Client: The target is a dinitrogenase iron-molybdenum cofactor biosynthesis domain-containing protein from Paenibacillus.

Target sequence: MSWRIAVGSADGYAINEHFGRCGRFLIYEIEQDGTYSQIENRSCEWRRGQDGHDVNHLQTAATVLADCAFVLVGQIGPGARAVLYDNGIQAMAVQSPIELALARLALFLISGRESILH

Starting minibinder: MEELIRFVESLSQKEKREFKKAFGKLDEKELEISDEEFEEKVKRAAESVSSNAPTLAKLISEYRKRNGPRARYFILFLLDLYASSEEQ

Backbone model:
């Protein structure tokens, strides 16, 4: 089992995008051994459901990121955070180098696996 | 988990720095201490943060109860990430 992490970054080095303005997420995959790599850039655009009117970017983003366990961005509002949480996605508002954040998150994720000493 | 993250994120920059200072000596060596000793260090660090210490200590304790002794990795993740992500 691996974990997917969506990252909002304007420069590919730091987590710094605002969730509500982030049109493209960097998707990382963290393996069970704690190694990680960037696997894709994923577009997230405002979409109408059916008829071309504005749609809630929040629901669109939650759908686009549905396979992600975490979303790391520089800023995110409580409404967006709640929508993501309701979809099983943990949002975190942090400005940090991507590599630092992922290394620490990987350490946590591998420590949270079911123990073989269950 | 969400409740603890939101609480840490809501702390002022001063409170985050004070929490980092209190926890800033926890590193990989500290992961080798007993769970009881780690929890005591967390409680003492939380007590050094101003008026929010009781709430933080409660949330950390509840998270550890639900996730077992390995919850310390998440707590260290939060503290290191949020304290080091802010320029001062």
């Amino acid at each position: 089992m691996s974990w997917r992490i969506a990252v909002g970054s304007a420069d590919g080095y730091a987590i710094n995008e605002h969730f509500g303005r982030c049109g493209r997420f960097l998707i990382y995959e963290i393996e069970q051994d704690g190694t990680y790599s960037q696997i894709e850039n994923r577009s997230c655009e405002w979409r109408r459901g059916q008829d071309g009117h504005d749609v809630n970017h929040l629901q669109t983003a939650a759908t686009v990121l549905a396979d992600c366990a975490f979303v790391l961005v520089g800023q995110i509002g409580p409404g967006a955070r709640a929508v993501l949480y309701d979809n099983g996605i943990q949002a975190m508002a942090v400005q940090s180098p991507i590599e630092l954040a992922l290394a620490r998150l990987a350490l946590f994720l591998i420590s949270g696996r079911e123990s073989i000493l269950h | 988990m969400e409740e603890l993250i939101r609480f840490v994120e809501s702390l002022s920059q001063k409170e985050k720095r004070e929490f980092k200072k209190a926890f800033g000596k926890l590193d990989e060596k500290e992961l080798e201490i007993s769970d009881e000793e780690f929890e005591e260090k967390v409680k003492r660090a939380a007590e050094s943060v101003s008026s929010n210490a009781p709430t933080l200590a409660k949330l950390i304790s509840e998270y550890r109860k639900r996730n077992g002794p390995r919850a310390r990795y998440f707590i260290l993740f939060l503290l290191d990430l949020y304290a080091s992500s802010e320029e001062q």

Consultant: All structures and binding effects here are computed, not measured.

Client: What happens with E to A at binder position 2 and Y to W at 73?

Consultant: Predicted binding is weaker. Originally, E2 lies against target R81 and Y85 and hydrogen-bonds to Q90, while binder Y73 touches target S111. Alanine cannot make that bond, but the variant has no reliable pose to show which substitution matters.

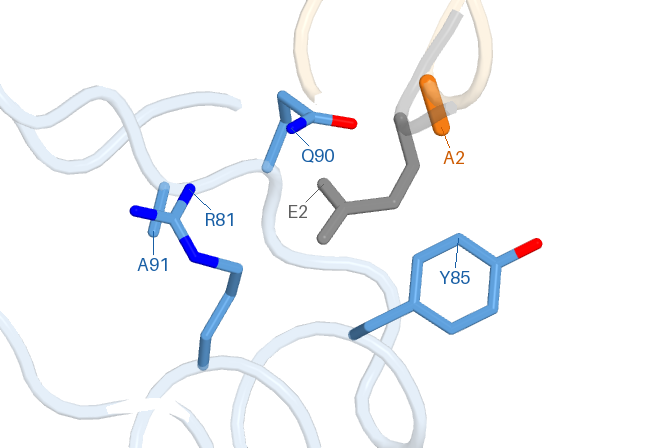
E to A at position 2 near target R81, Y85 and Q90, with the old side chain gray, the new orange and target residues blue. Only one of the repeated predictions is pictured each time, with dashes for its possible hydrogen bonds; the description keeps to bonds found in a majority of the models.

Client: And F to H at position 77 with L to E at 81?

Consultant: The pair underperforms the start in silico. In binder helix 6, F77 rests on target M92, R104 and L105, and L81 on target V94 and A101. Polar replacements probably suit this largely hydrophobic patch poorly, though their placement is uncertain.

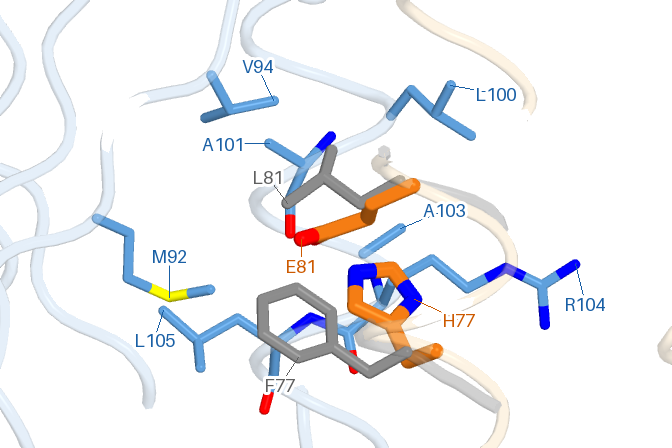
F to H at 77 and L to E at 81, overlaid on the earlier pose near target M92, V94 and L105.

Client: What about S to A at position 61, Y to K at 73 and S to E at 84?

Consultant: The calculation favors this, making it the best design so far. Binder K73 still touches target S111, while A61 and E84 make no lasting contact. Binder R70 gains target F108 and G112, although binder R6 nears the like-charged target R81 and binder S85 leaves target S96. No single substitution can take the credit.

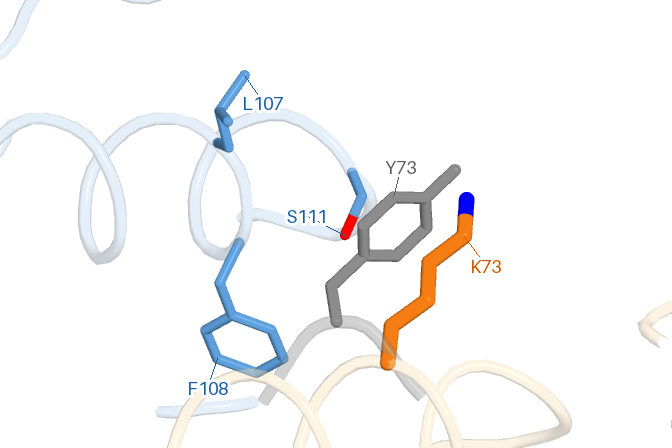
Y to K at 73, with target F108 and S111.

Client: From there, R to M at position 70, F to L at 77 and E to N at 86?

Consultant: Predicted binding is far weaker, with no dependable pose. Methionine cannot reproduce R70's hydrogen bond to the target's F108 backbone, and leucine may fill F77's hydrophobic site less fully. Binder E86 has no persistent contact to lose.

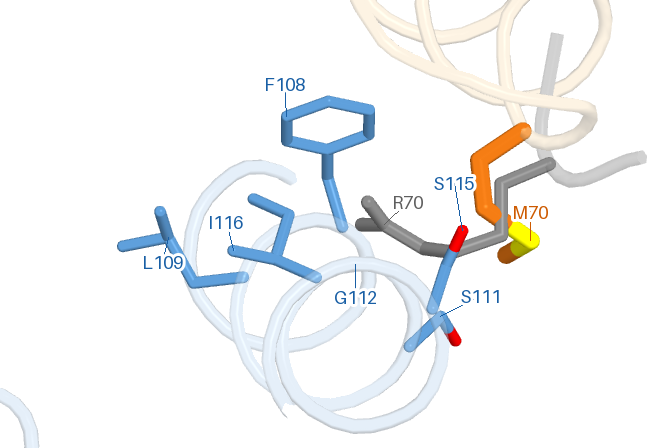
R to M at 70, with target F108, G112 and S115.

Client: How about S to K at position 10 and R to I at 72?

Consultant: This is superior by the score and is carried forward. Neither position holds the target before or after. Binder E2 gains packing against target R81, but the cause of the improvement is unclear.

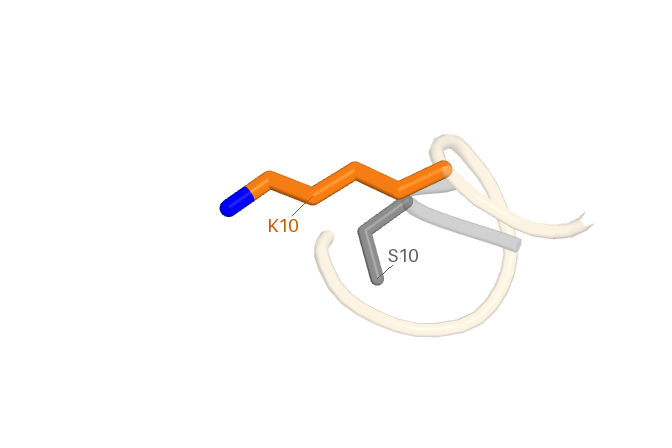
S to K at 10, with no target residue close enough to draw.

Client: E to N at position 2, R to Q at 6 and I to V at 60?

Consultant: The calculation disfavors them. Binder N2 only grazes target Q90, giving up E2's hydrogen bond there, its packing and its salt bridge to target R81. Binder Q6 still meets R81, without arginine's like charge. Position 60 stays off the interface, yet the pose shifts.

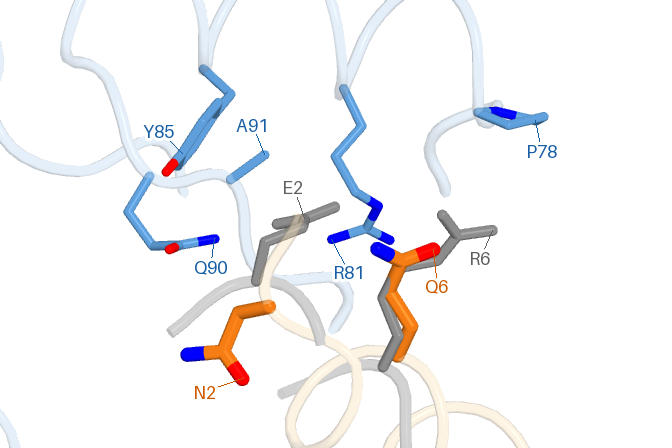
E to N at 2 and R to Q at 6, with target R81, Y85 and Q90.

Client: And just E to N at position 2 with R to Q at 6?

Consultant: Predicted binding is stronger than for the best design so far, so both stay. Their contacts match the previous design's, and binder E86 gains a backbone hydrogen bond with target Q95. Relieving repulsion at target R81 may outweigh the lost salt bridge. The comparison also implicates V60 in the previous setback, perhaps through poorer packing within the binder.

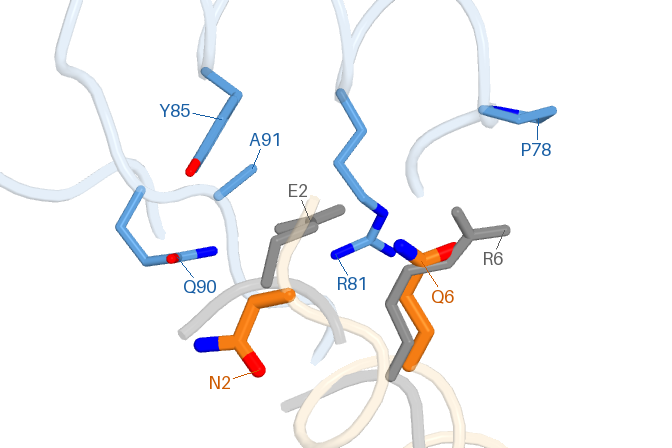
E to N at 2 and R to Q at 6, beside target R81, Y85 and Q90.

Client: What of M to Y at position 1 and Q to Y at 88?

Consultant: They are predicted to be strongly deleterious. Binder residue 1 keeps target Y85 but loses A82. At the other end, binder residues 88 and 86 both lose hydrogen bonds to target Q95, and the pose moves. Bulky rings may fit these ends poorly.

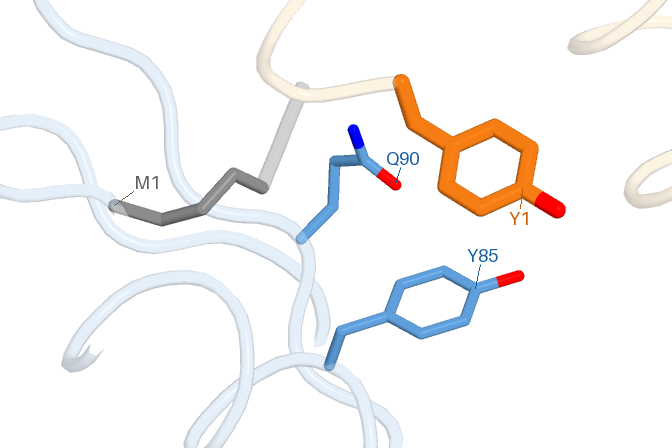
M to Y at 1 near target Y85 and Q90, with the old binder overlaid on the new pose.

Client: E to D at position 9, L to Q at 81 and E to D at 84?

Consultant: This design is far inferior by the score and cannot be placed reliably. Binder E9 bridges target R81 and the A93 backbone, and binder E84 by now pairs with target R104. Shorter aspartates may not reach, while glutamine brings polarity to the hydrophobic site at target V94 and A101.

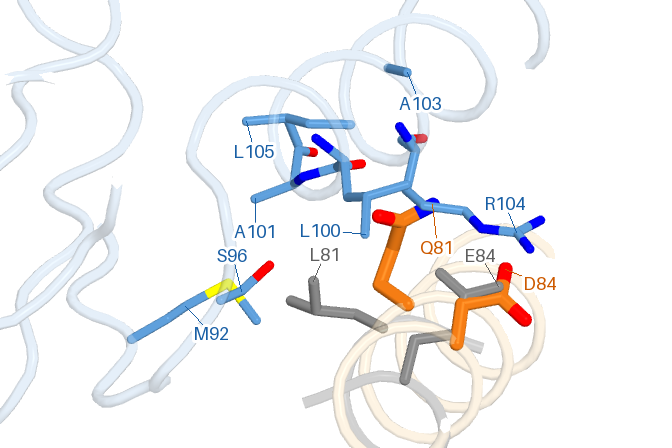
L to Q at 81 and E to D at 84, overlaid on the earlier pose near target L100, A101 and R104.

Client: Suppose we have Q to R at position 6 and K to Y at 73?

Consultant: Predicted binding is much weaker, and the pose is uncertain. Arginine could restore repulsion with target R81, and tyrosine replaces a lysine lying against target F108 and S111. Both residues occur in the starting binder, so their effect may depend on context.

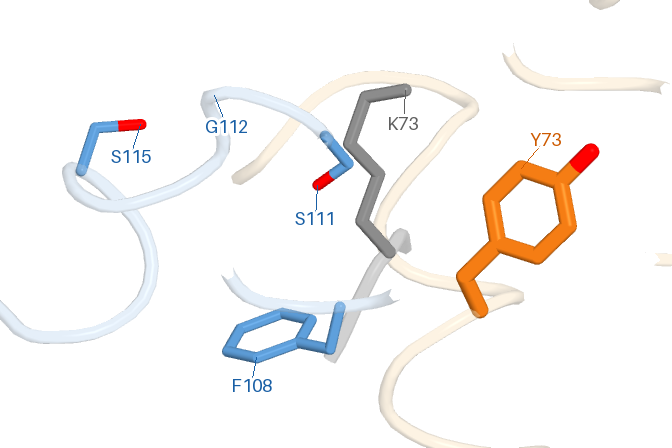
K to Y at 73, with target F108 and S111.

Client: M to N at position 1 and F to P at 77?

Consultant: The calculation strongly disfavors this and yields no trustworthy pose. Proline removes the ring contacting target M92, R104, L105 and F108, and may distort helix 6. Asparagine also offers less nonpolar surface to target A82 and Y85.

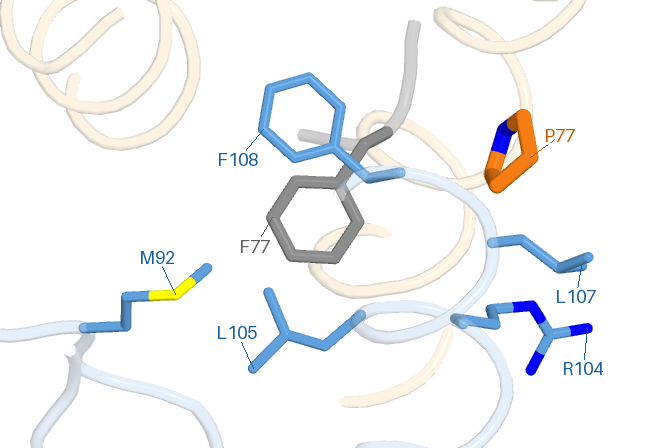
F to P at 77, with target M92, R104, L105 and F108.

Client: What about M to V at position 1 and Q to E at 6?

Consultant: The pair underperforms in silico. Binder E6 forms a salt bridge with target R81 and binder N2 gains a hydrogen bond to target Q90, while the shorter V1 keeps target Y85 but loses A82. A new salt bridge does not guarantee a better prediction.

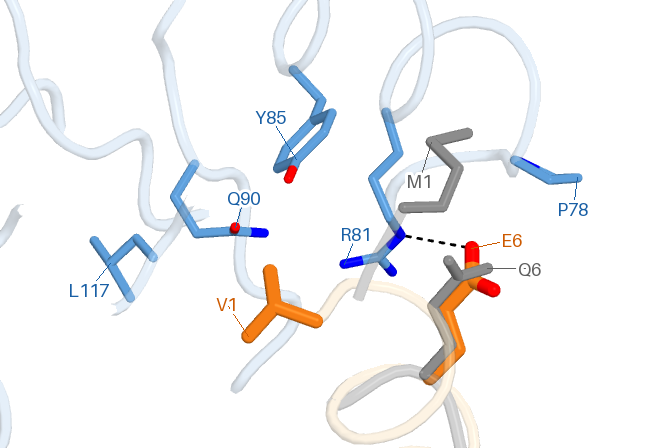
M to V at 1 and Q to E at 6 near target R81 and Y85, with the old binder overlaid on the new pose.

Client: E to D at position 9, L to F at 78 and Q to H at 88?

Consultant: Predicted binding is far weaker, without a credible pose. Aspartate again may fall short of target R81 and A93, though it never appears alone. Phenylalanine adds bulk where leucine just brushes target M92, and histidine may lose the hydrogen bond to target Q95.

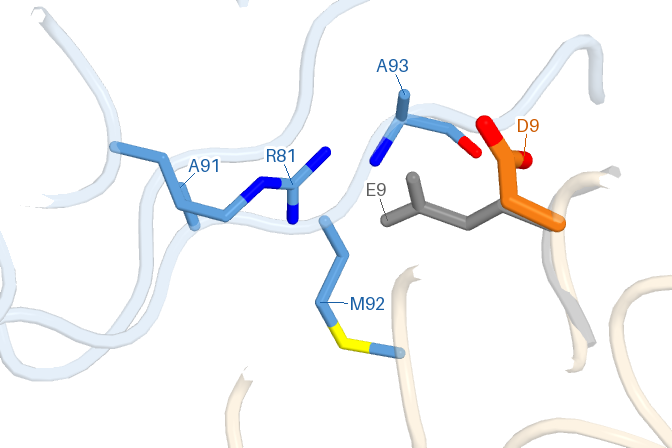
E to D at 9, overlaid on the earlier pose near target R81 and A93.

Client: And E to S at position 47 with P to A at 54?

Consultant: These are predicted to be beneficial, giving a new best design so far. Neither loop position 47 nor position 54 in helix 5 engages the target, so contacts offer no explanation. An effect on the binder's own fold is possible.

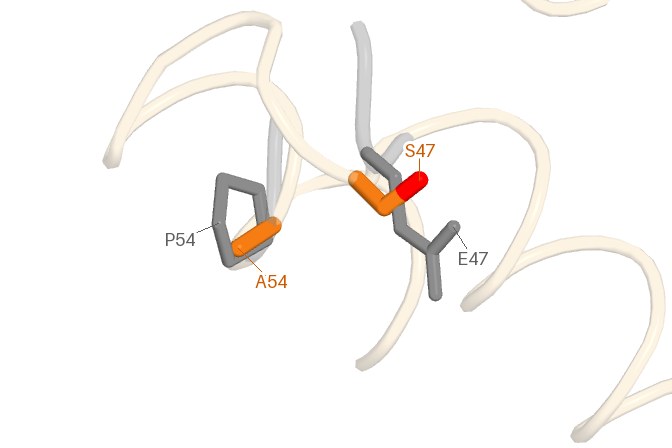
E to S at 47 and P to A at 54, with no target residue close enough to draw.

Client: F to I at position 23, I to V at 60 and R to Y at 64?

Consultant: The design underperforms badly in silico. None of these positions steadily touches the target, yet the pose shifts. Binder E9 loses target A93, and binder E84 loses its salt bridge to target R104. Altered internal packing may be responsible.

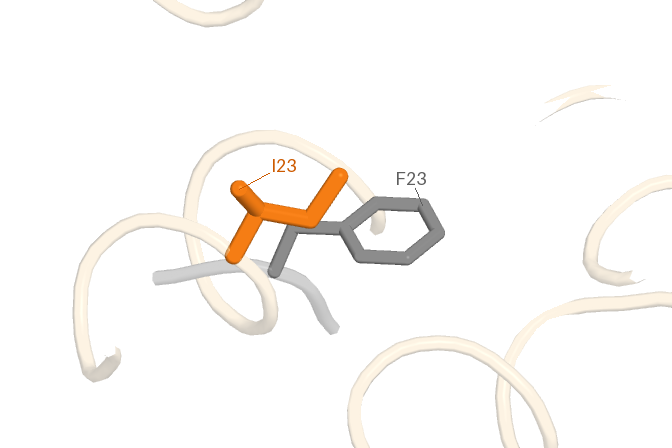
F to I at 23, with the old binder overlaid on the new pose and no target residue close enough to draw.

Client: K to L at position 41 and N to S at 67?

Consultant: This is far inferior by the score. Both lie off the interface, so the effect is presumably indirect. Binder R70 gains target F108 and G112, but binder E9 loses target A93 and binder D80 loses its salt bridge to target R104.

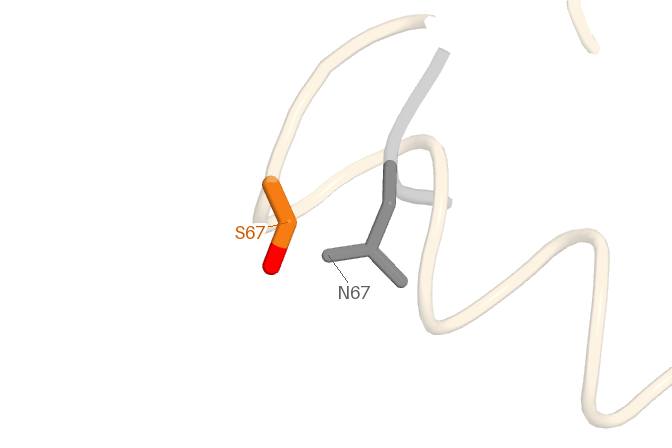
N to S at 67, with no target residue close enough to draw.

Client: Which design is best overall, and what does this target want?

Consultant: The one completed by the substitutions at 47 and 54, with predicted binding far stronger than the start. It carries N2, Q6, K10, S47, A54, A61, I72, K73 and E84.

Final sequence: MNELIQFVEKLSQKEKREFKKAFGKLDEKELEISDEEFEEKVKRAASSVSSNAATLAKLIAEYRKRNGPRAIKFILFLLDLYAESEEQ

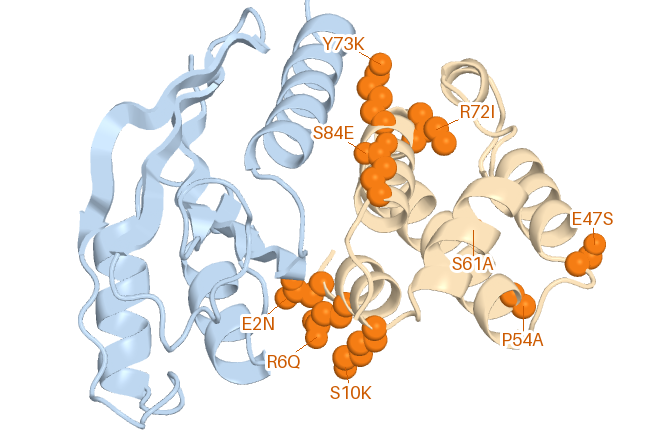
The final complex, with the target pale blue, the binder pale orange and side chains differing from the start as orange spheres.

Consultant: The predictions favor a hydrophobic face on binder helix 6: aromatic F74 against target F108, F77 against M92 and L105, and aliphatic L81 against V94 and A101. Binder Y82 adds packing and a hydrogen bond to the target's A93 backbone. Alongside, the binder's acidic D80 and E84 pair with target R104, and its long K73 lies against target F108 and S111.

On helix 1, they favor glutamate at 9, reaching target R81 and A93, and neutral polar residues at 2 and 6, with methionine at 1 against target Y85.

They disfavor designs with polar residues at 81, no phenylalanine at 77, aspartate at 9 or valine at 60, although most of that evidence comes from combined substitutions.